The starting design was a nanobody that laid all three of its CDR loops against a helicase-associated domain-containing protein from Arthrobacter.

Target sequence: MVDEATRTRARRADLSWKRHLEDLAAFHAHYGRTPSSIRPVNAGEERLARWWHRQLVAAGRQLLTAEQACLLDNLFSPNAMDDLAAC

Starting nanobody: QVQLVESGGGLVQAGGSLRLSCAASGSIFIILAAGWYRQAPGKERELVAAISLTGKINYADSVKGRFTISRDNAKNTVYLQMNSLKPEDTAVYYCNFAVIVEDGVGDRIGSYWGKGTPVTVSS

In silico complex, binder last:
């Protein structure tokens, strides 16, 4: 049986993850690139870049939830990604 | 600079099998998505199969059950196993990668195409 504290932590983690994805989408829309830790414009970019790179590693290891994987797959629209089904 | 190289095409009898490979060279961080496309003479290029980093796969209806797409992230390579080949599968096969490249300026998303590998299926 999963207790209430565990459910609350899971919900907060999910909301945090989706907020980061929104920040990533906004960053890409504004700068035309993904965030990078090499020459960030500020500490916010550096933090977002570290998060983003962790998600890419997790995705390649099949560690994301089905919902997270679907949202990530729909984030950008390069040619091959256009031909993948939507969530 | 990223270059994609297809290999594994050729001439095969109907009912036979081929395995296509698409390997990326250059400084890529990760392949976000990859697809195999084909173009027969006088026809438009069409999707054959696509695979995402997260493992989502899409096949054209005409190849379902006969073709299998897979990827090897360590080798930056994507494969297309083609079984039970038919003469209508005759085409030039192209791969497309959507990739993140680290080029010293920042992480860049690019789309790259291979030059194509011909496949001929004889009856």

Residues are numbered sequentially along each chain, not by an antibody scheme. CDR1 rested on the target's H53, L56, A80 and M81, while CDR2 hydrogen-bonded to target D73. CDR3 covered target W52 and F76 and paired backbones with T34, and the framework reached target D83. All structures and effects described here were computed, not measured by experiment.

## Trial 1: F29Y

With F29Y in place, the target was predicted to be engaged about as well as by the starting design. In CDR1, phenylalanine had packed against target H53 and L56. Tyrosine kept L56 and hydrogen-bonded to H53, but binder I100 lost touch with L56. The mutation was not kept.

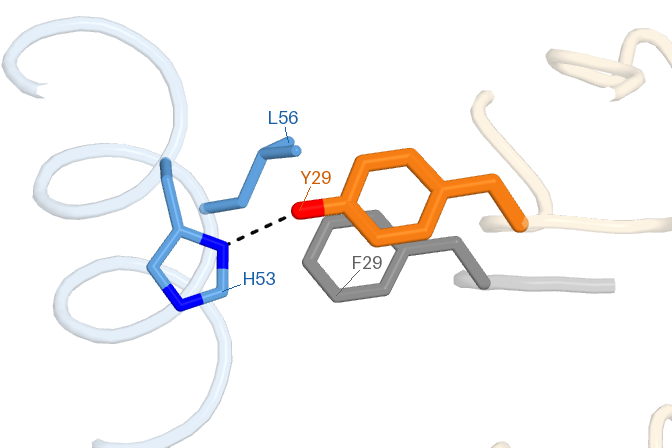
F29Y beside target H53 and L56, with the old side chain gray, the new one orange and target residues blue. The close-ups each come from a single predicted structure, whose polar contacts are dashed; the text goes by what most predictions agree on, which may be fewer bonds.

## Trial 2: S52R and D107Y

Carrying S52R and D107Y, the nanobody was predicted to be a weaker binder than the running best. CDR2's serine had hydrogen-bonded to target D73, and CDR3's aspartate to target T34 and H53. The variant had no reliable pose, leaving the cause unclear, and both mutations were dropped.

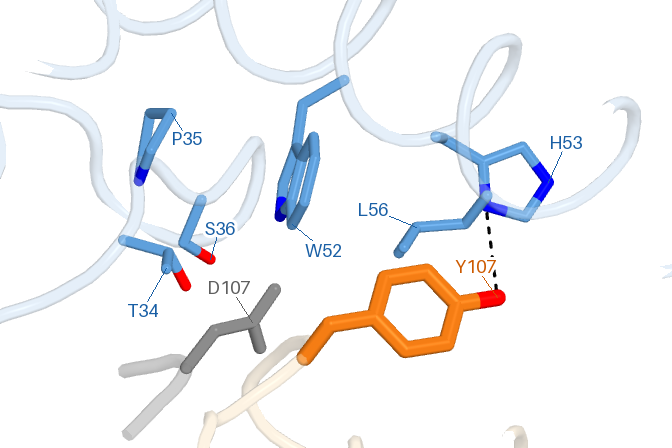
D107Y with target T34, S36, W52 and H53.

## Trial 3: F29Y, S52R and A98L

Bearing F29Y, S52R and A98L, the binder was predicted to bind more strongly. Binder Y29 again hydrogen-bonded to target H53. R52 lay against target D73 and formed a salt bridge with D82, a natural fit for this acidic patch. In CDR3, the larger L98 reached target F76 as well as P78, although the framework let go of target D83. All three were carried forward, with the credit shared.

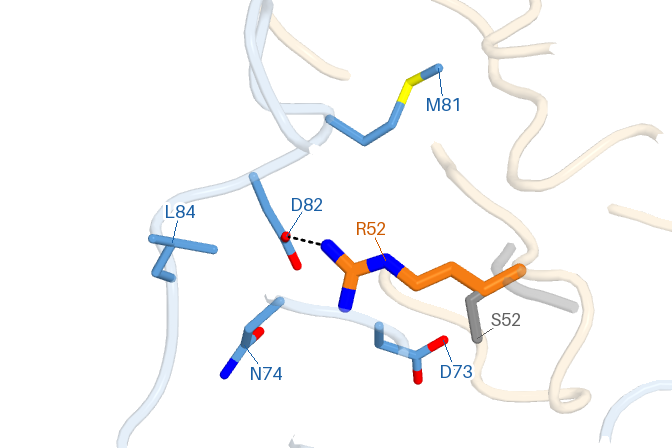
S52R near target D73, N74 and D82.

## Trial 4: L53I, I100Y and I109L

The computed binding of the L53I, I100Y and I109L variant was far weaker than that of the running best. Binder L53 had packed against target L56, A59 and G60, binder I100 against target W52, and binder I109 against target T34 and F76. No trustworthy pose emerged. These greasy contacts may depend on side-chain shape, but no single culprit could be identified, and none of the mutations was kept.

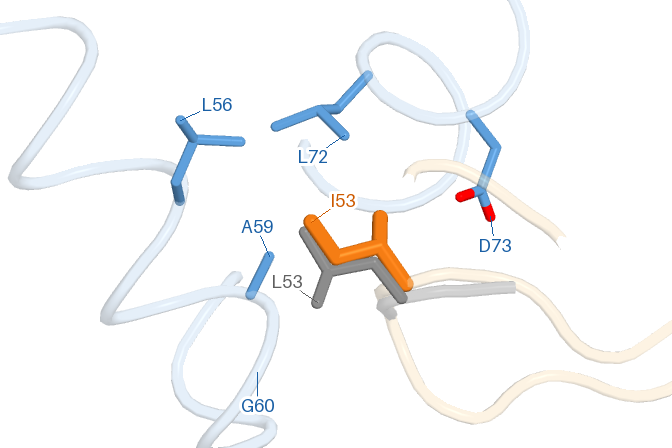
L53I, laid onto the earlier design's pose, near target L56, A59 and G60.

## Trial 5: G104H and I109F

In the presence of G104H and I109F, modelled binding appeared greatly diminished. In CDR3, G104 had only grazed target R39, while I109 sat against target T34 and F76. Either bulky ring might have crowded the loop, but the variant could not be placed reliably and was discarded.

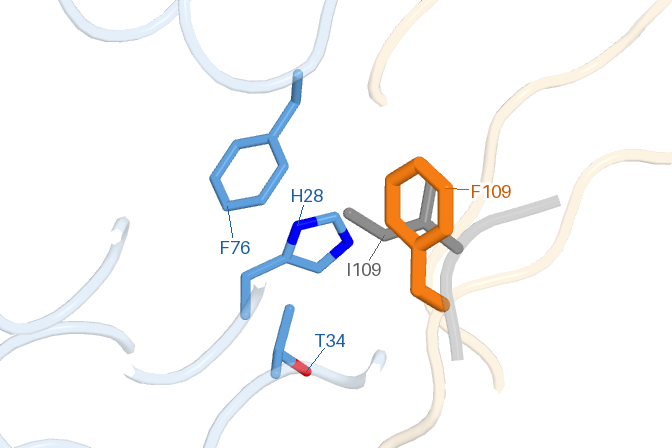
I109F with target H28, T34 and F76.

## Trial 6: K56R

With K56R, the binder was predicted to bind more tightly. This CDR2 lysine had scarcely reached target D73. Arginine formed a salt bridge with it and packed against target A69 and C70. Since the charge was unchanged, the gain probably came from arginine's longer reach and broad, flat tip. The variant became the running best.

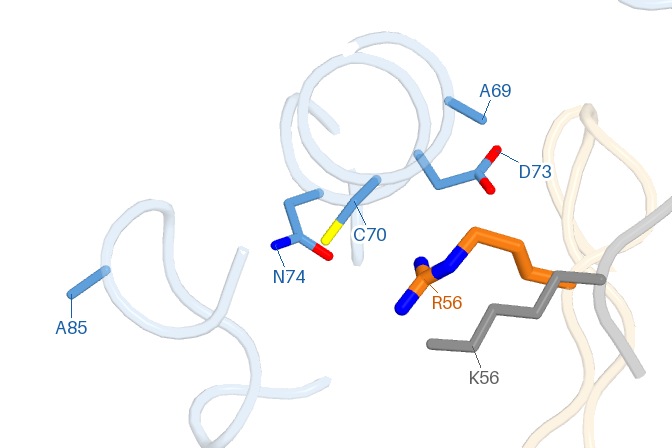
K56R beside target A69, C70 and D73.

## Trial 7: R52G, D107S and I109L

With R52G, D107S and I109L in place, predicted engagement was far worse than for the running best. Binder R52 had contacted target D73 and S77, D107 had held target T34 through its backbone, and I109 had touched target H28, T34 and F76. No dependable pose remained. Removing the arginine side chain is one plausible cause, though I109L had also featured in an earlier large loss. Nothing was retained.

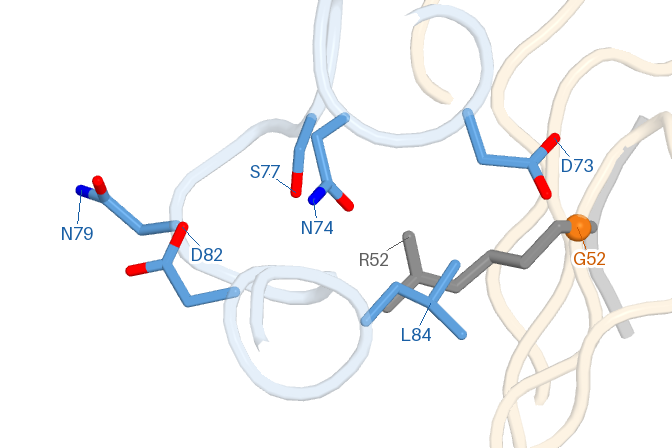
R52G near target D73, S77 and D82.

## Trial 8: L32F, L98F and D107A

Carrying L32F, L98F and D107A, the nanobody was expected to be a weaker binder than the running best. Both leucines had packed against target F76. The phenylalanines kept that contact, with CDR1's F32 adding target D73 and F98 adding target P78. Binder A107 preserved the backbone bonds to target T34. The contacts do not explain the decline, and the set was dropped.

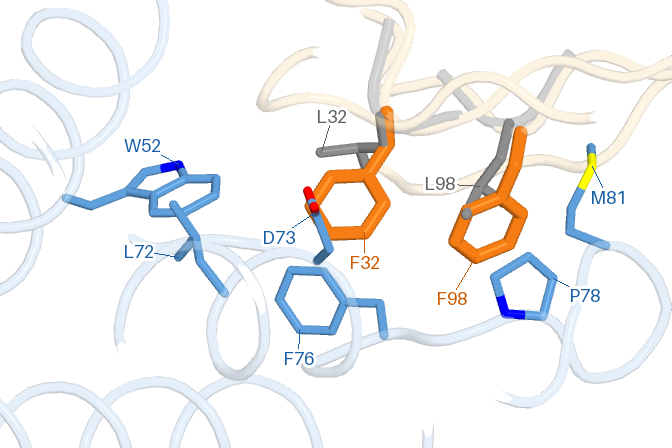
L32F and L98F with target D73, F76 and P78.

## Trial 9: I30A and D107L

Bearing I30A and D107L, the binder was predicted to bind more strongly. CDR1's smaller A30 still touched target L56, and binder Y29 regained contact there. L107 kept the backbone bonds to target T34 and added packing against S36, while binder R52 gained a hydrogen bond to target N74. Binder L98 shifted from target F76 to S77. Both mutations entered the running best.

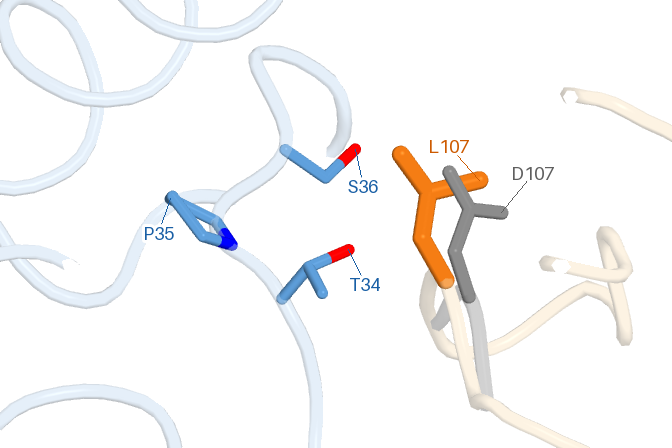
D107L alongside target T34, P35 and S36.

## Trial 10: Y29A, L53Y and G104L

For the Y29A, L53Y and G104L variant, computed binding was far weaker than that of the running best. Binder Y29 had contacted target H53 and L56, binder L53 had nestled among target L56, A59 and L72, and G104's backbone had bonded to target R39. No convincing pose was found. Losing one ring or forcing another into the leucine's niche could each be responsible. The running best stood.

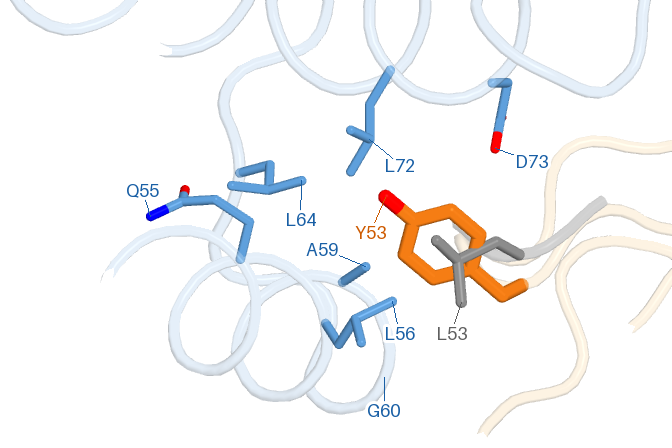
L53Y, laid onto the earlier design's pose, among target L56, A59 and L72.

## Trial 11: R52S, R56I and L98R

In the presence of R52S, R56I and L98R, predicted binding fell sharply. Binder R52 had bonded to target D73, N74, S77 and D82, whereas serine kept only D73. Binder I56 lost the salt bridge to D73 and the packing on A69 and C70. R98 traded contact with target S77 for a hydrogen bond to the F76 backbone. Stripping two positive charges from the acidic patch was the likeliest cause, and all three were rejected.

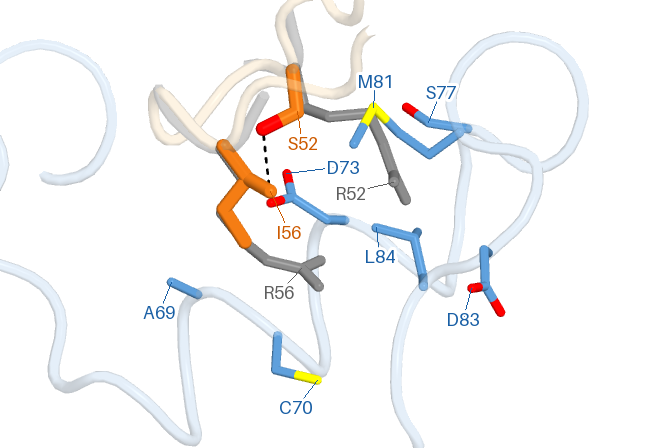
R52S and R56I near target A69, C70, D73 and S77.

## Trial 12: Y29L, R52Y and R108T

With Y29L, R52Y and R108T, the binder was predicted to bind far less tightly. The mutations replaced Y29 at target H53 and L56, R52 at the acidic patch, and CDR3's R108, which had bonded to the backbone of target G32. Tyrosine cannot supply arginine's charge, but without a reliable pose the blame could not be divided. None was kept.

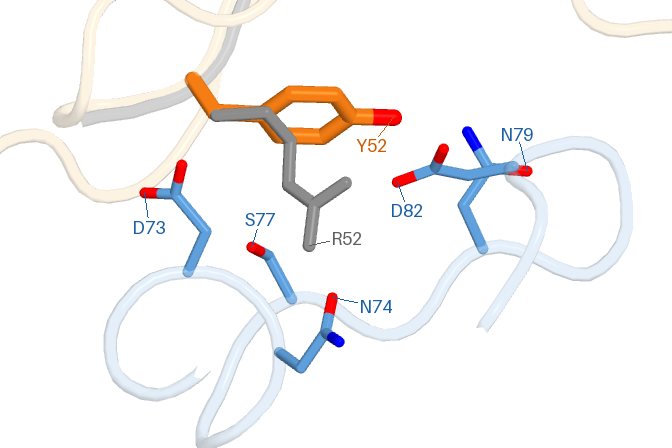
R52Y, laid onto the earlier design's pose, near target D73, N74, S77 and D82.

## Trial 13: E102D, G104P and V105G

With E102D, G104P and V105G in place, the target was predicted to be engaged better than by the running best. Binder position 102 made no lasting contact before or after. P104 gave up the backbone bond to target R39, and position 105 went from brushing R39 to brushing R33. These contacts do not account for the gain, though proline and glycine may have altered CDR3's preferred shape. All three were carried forward.

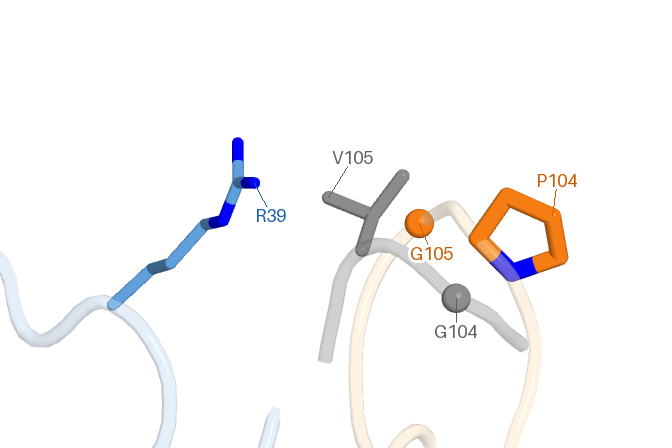
V105G and G104P with target R39.

## Trial 14: L98R

Carrying L98R, the nanobody was predicted to bind much like the running best. Leucine had packed against target S77, whereas arginine hydrogen-bonded to the target's F76 backbone and lay against P78. This tolerance suggests that the loss in trial 11 came mainly from the CDR2 mutations. Leucine stayed.

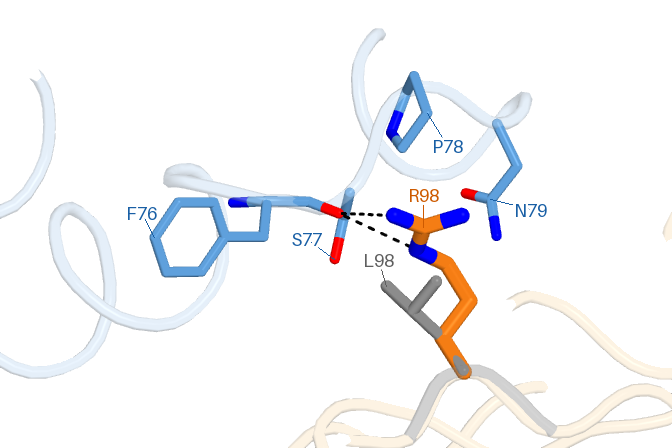
L98R beside target F76, S77 and P78.

## Trial 15: S111D

Bearing S111D, the binder bound with essentially unchanged predicted strength. This CDR3 serine had hydrogen-bonded to target N79 in the starting design but no longer made steady contact. Neither did aspartate, which probably explains the indifference. The mutation was not adopted.

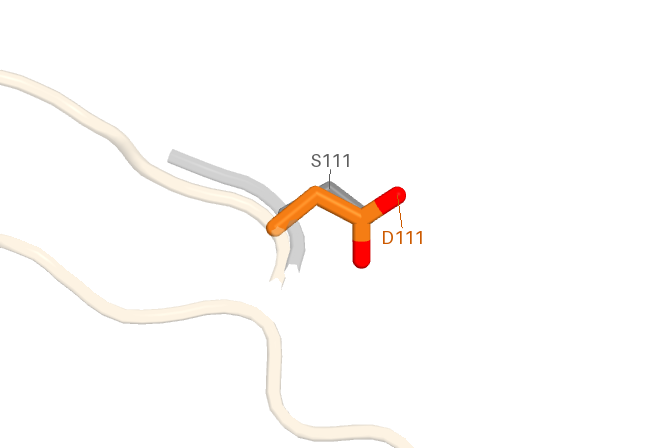
S111D, with no target residue close enough to be drawn.

## Trial 16: Y29T and R52L

The modelled binding of the Y29T and R52L variant was far weaker than that of the running best. Binder Y29 had packed against target L56, and R52 had hydrogen-bonded to target D73, N74 and S77. Leucine's side chain cannot make such bonds, although the variant had no credible pose and Y29T may also have contributed. Both were discarded.

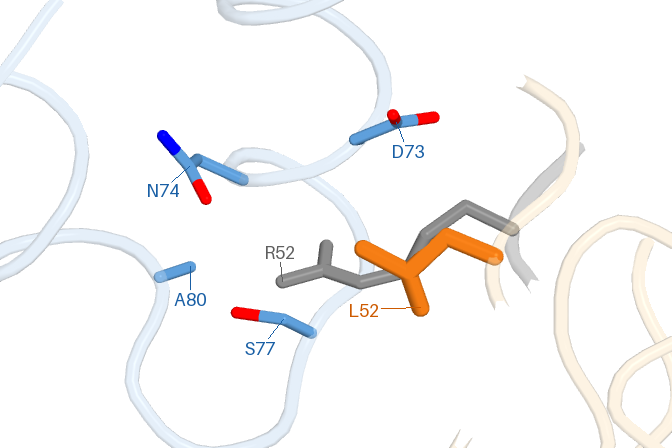
R52L near target D73, N74, S77 and A80.

## Trial 17: L107D

In the presence of L107D, predicted binding appeared diminished. Restoring the original aspartate kept the backbone pairing with target T34 but lost a second bond to it and the packing against S36. New bonds from binder R52 and R108 evidently did not compensate. This reversal suggests that leucine contributed to the gain in trial 9, and it was retained.

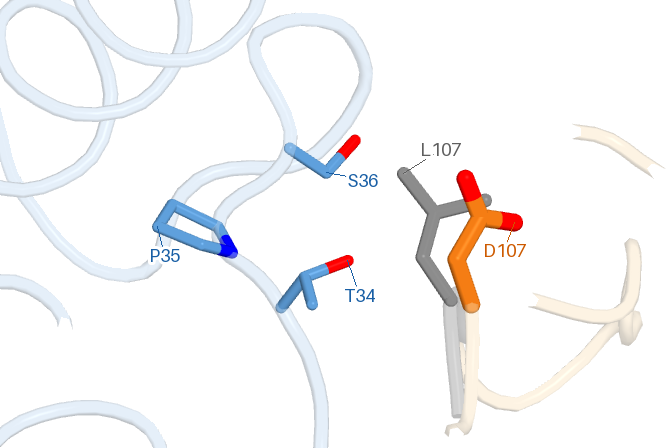
L107D alongside target T34, P35 and S36.

## The resulting design

The overall best came from trial 13 and carried F29Y, I30A, S52R, K56R, A98L, E102D, G104P, V105G and D107L. It had a confidently modelled interface and was predicted to bind far better than the starting design.

Final sequence: QVQLVESGGGLVQAGGSLRLSCAASGSIYAILAAGWYRQAPGKERELVAAIRLTGRINYADSVKGRFTISRDNAKNTVYLQMNSLKPEDTAVYYCNFLVIVDDPGGLRIGSYWGKGTPVTVSS

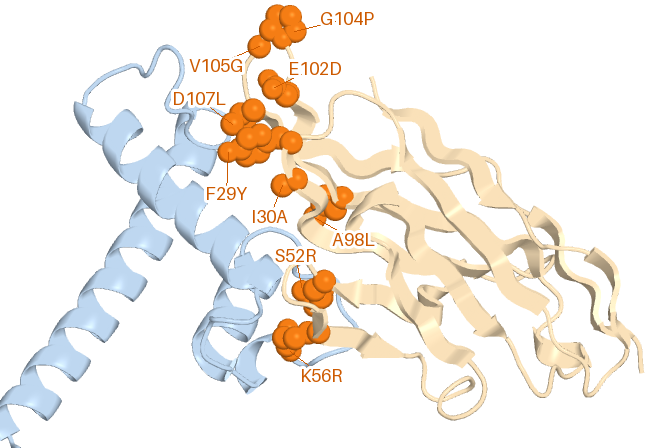
The final complex, with the target pale blue, the binder pale orange and side chains that differ from the start as orange spheres.

## What the target wants

The predictions favor arginines at binder positions 52 and 56, facing the acidic patch around target D73 and D82, with T54 and N58 adding hydrogen bonds. Arginine at 56 beat lysine in isolation. Every variant that removed R52 fared far worse, though each carried other mutations.

They also favor leucine over aspartate at binder position 107, whose backbone pairs with target T34 while its side chain covers S36. The remaining packing came largely from binder Y29 and A30 on target L56, binder L53 among target L56, A59 and L72, and binder L32, I100 and I109 around target W52 and F76. Position 29 accepted phenylalanine or tyrosine, 98 leucine or arginine, and 111 serine or aspartate.

On evidence from combined mutations only, the predictions argue against removing the ring at binder position 29, reshaping L53 or I109, placing phenylalanines at both 32 and 98, or stripping the positive charges from CDR2.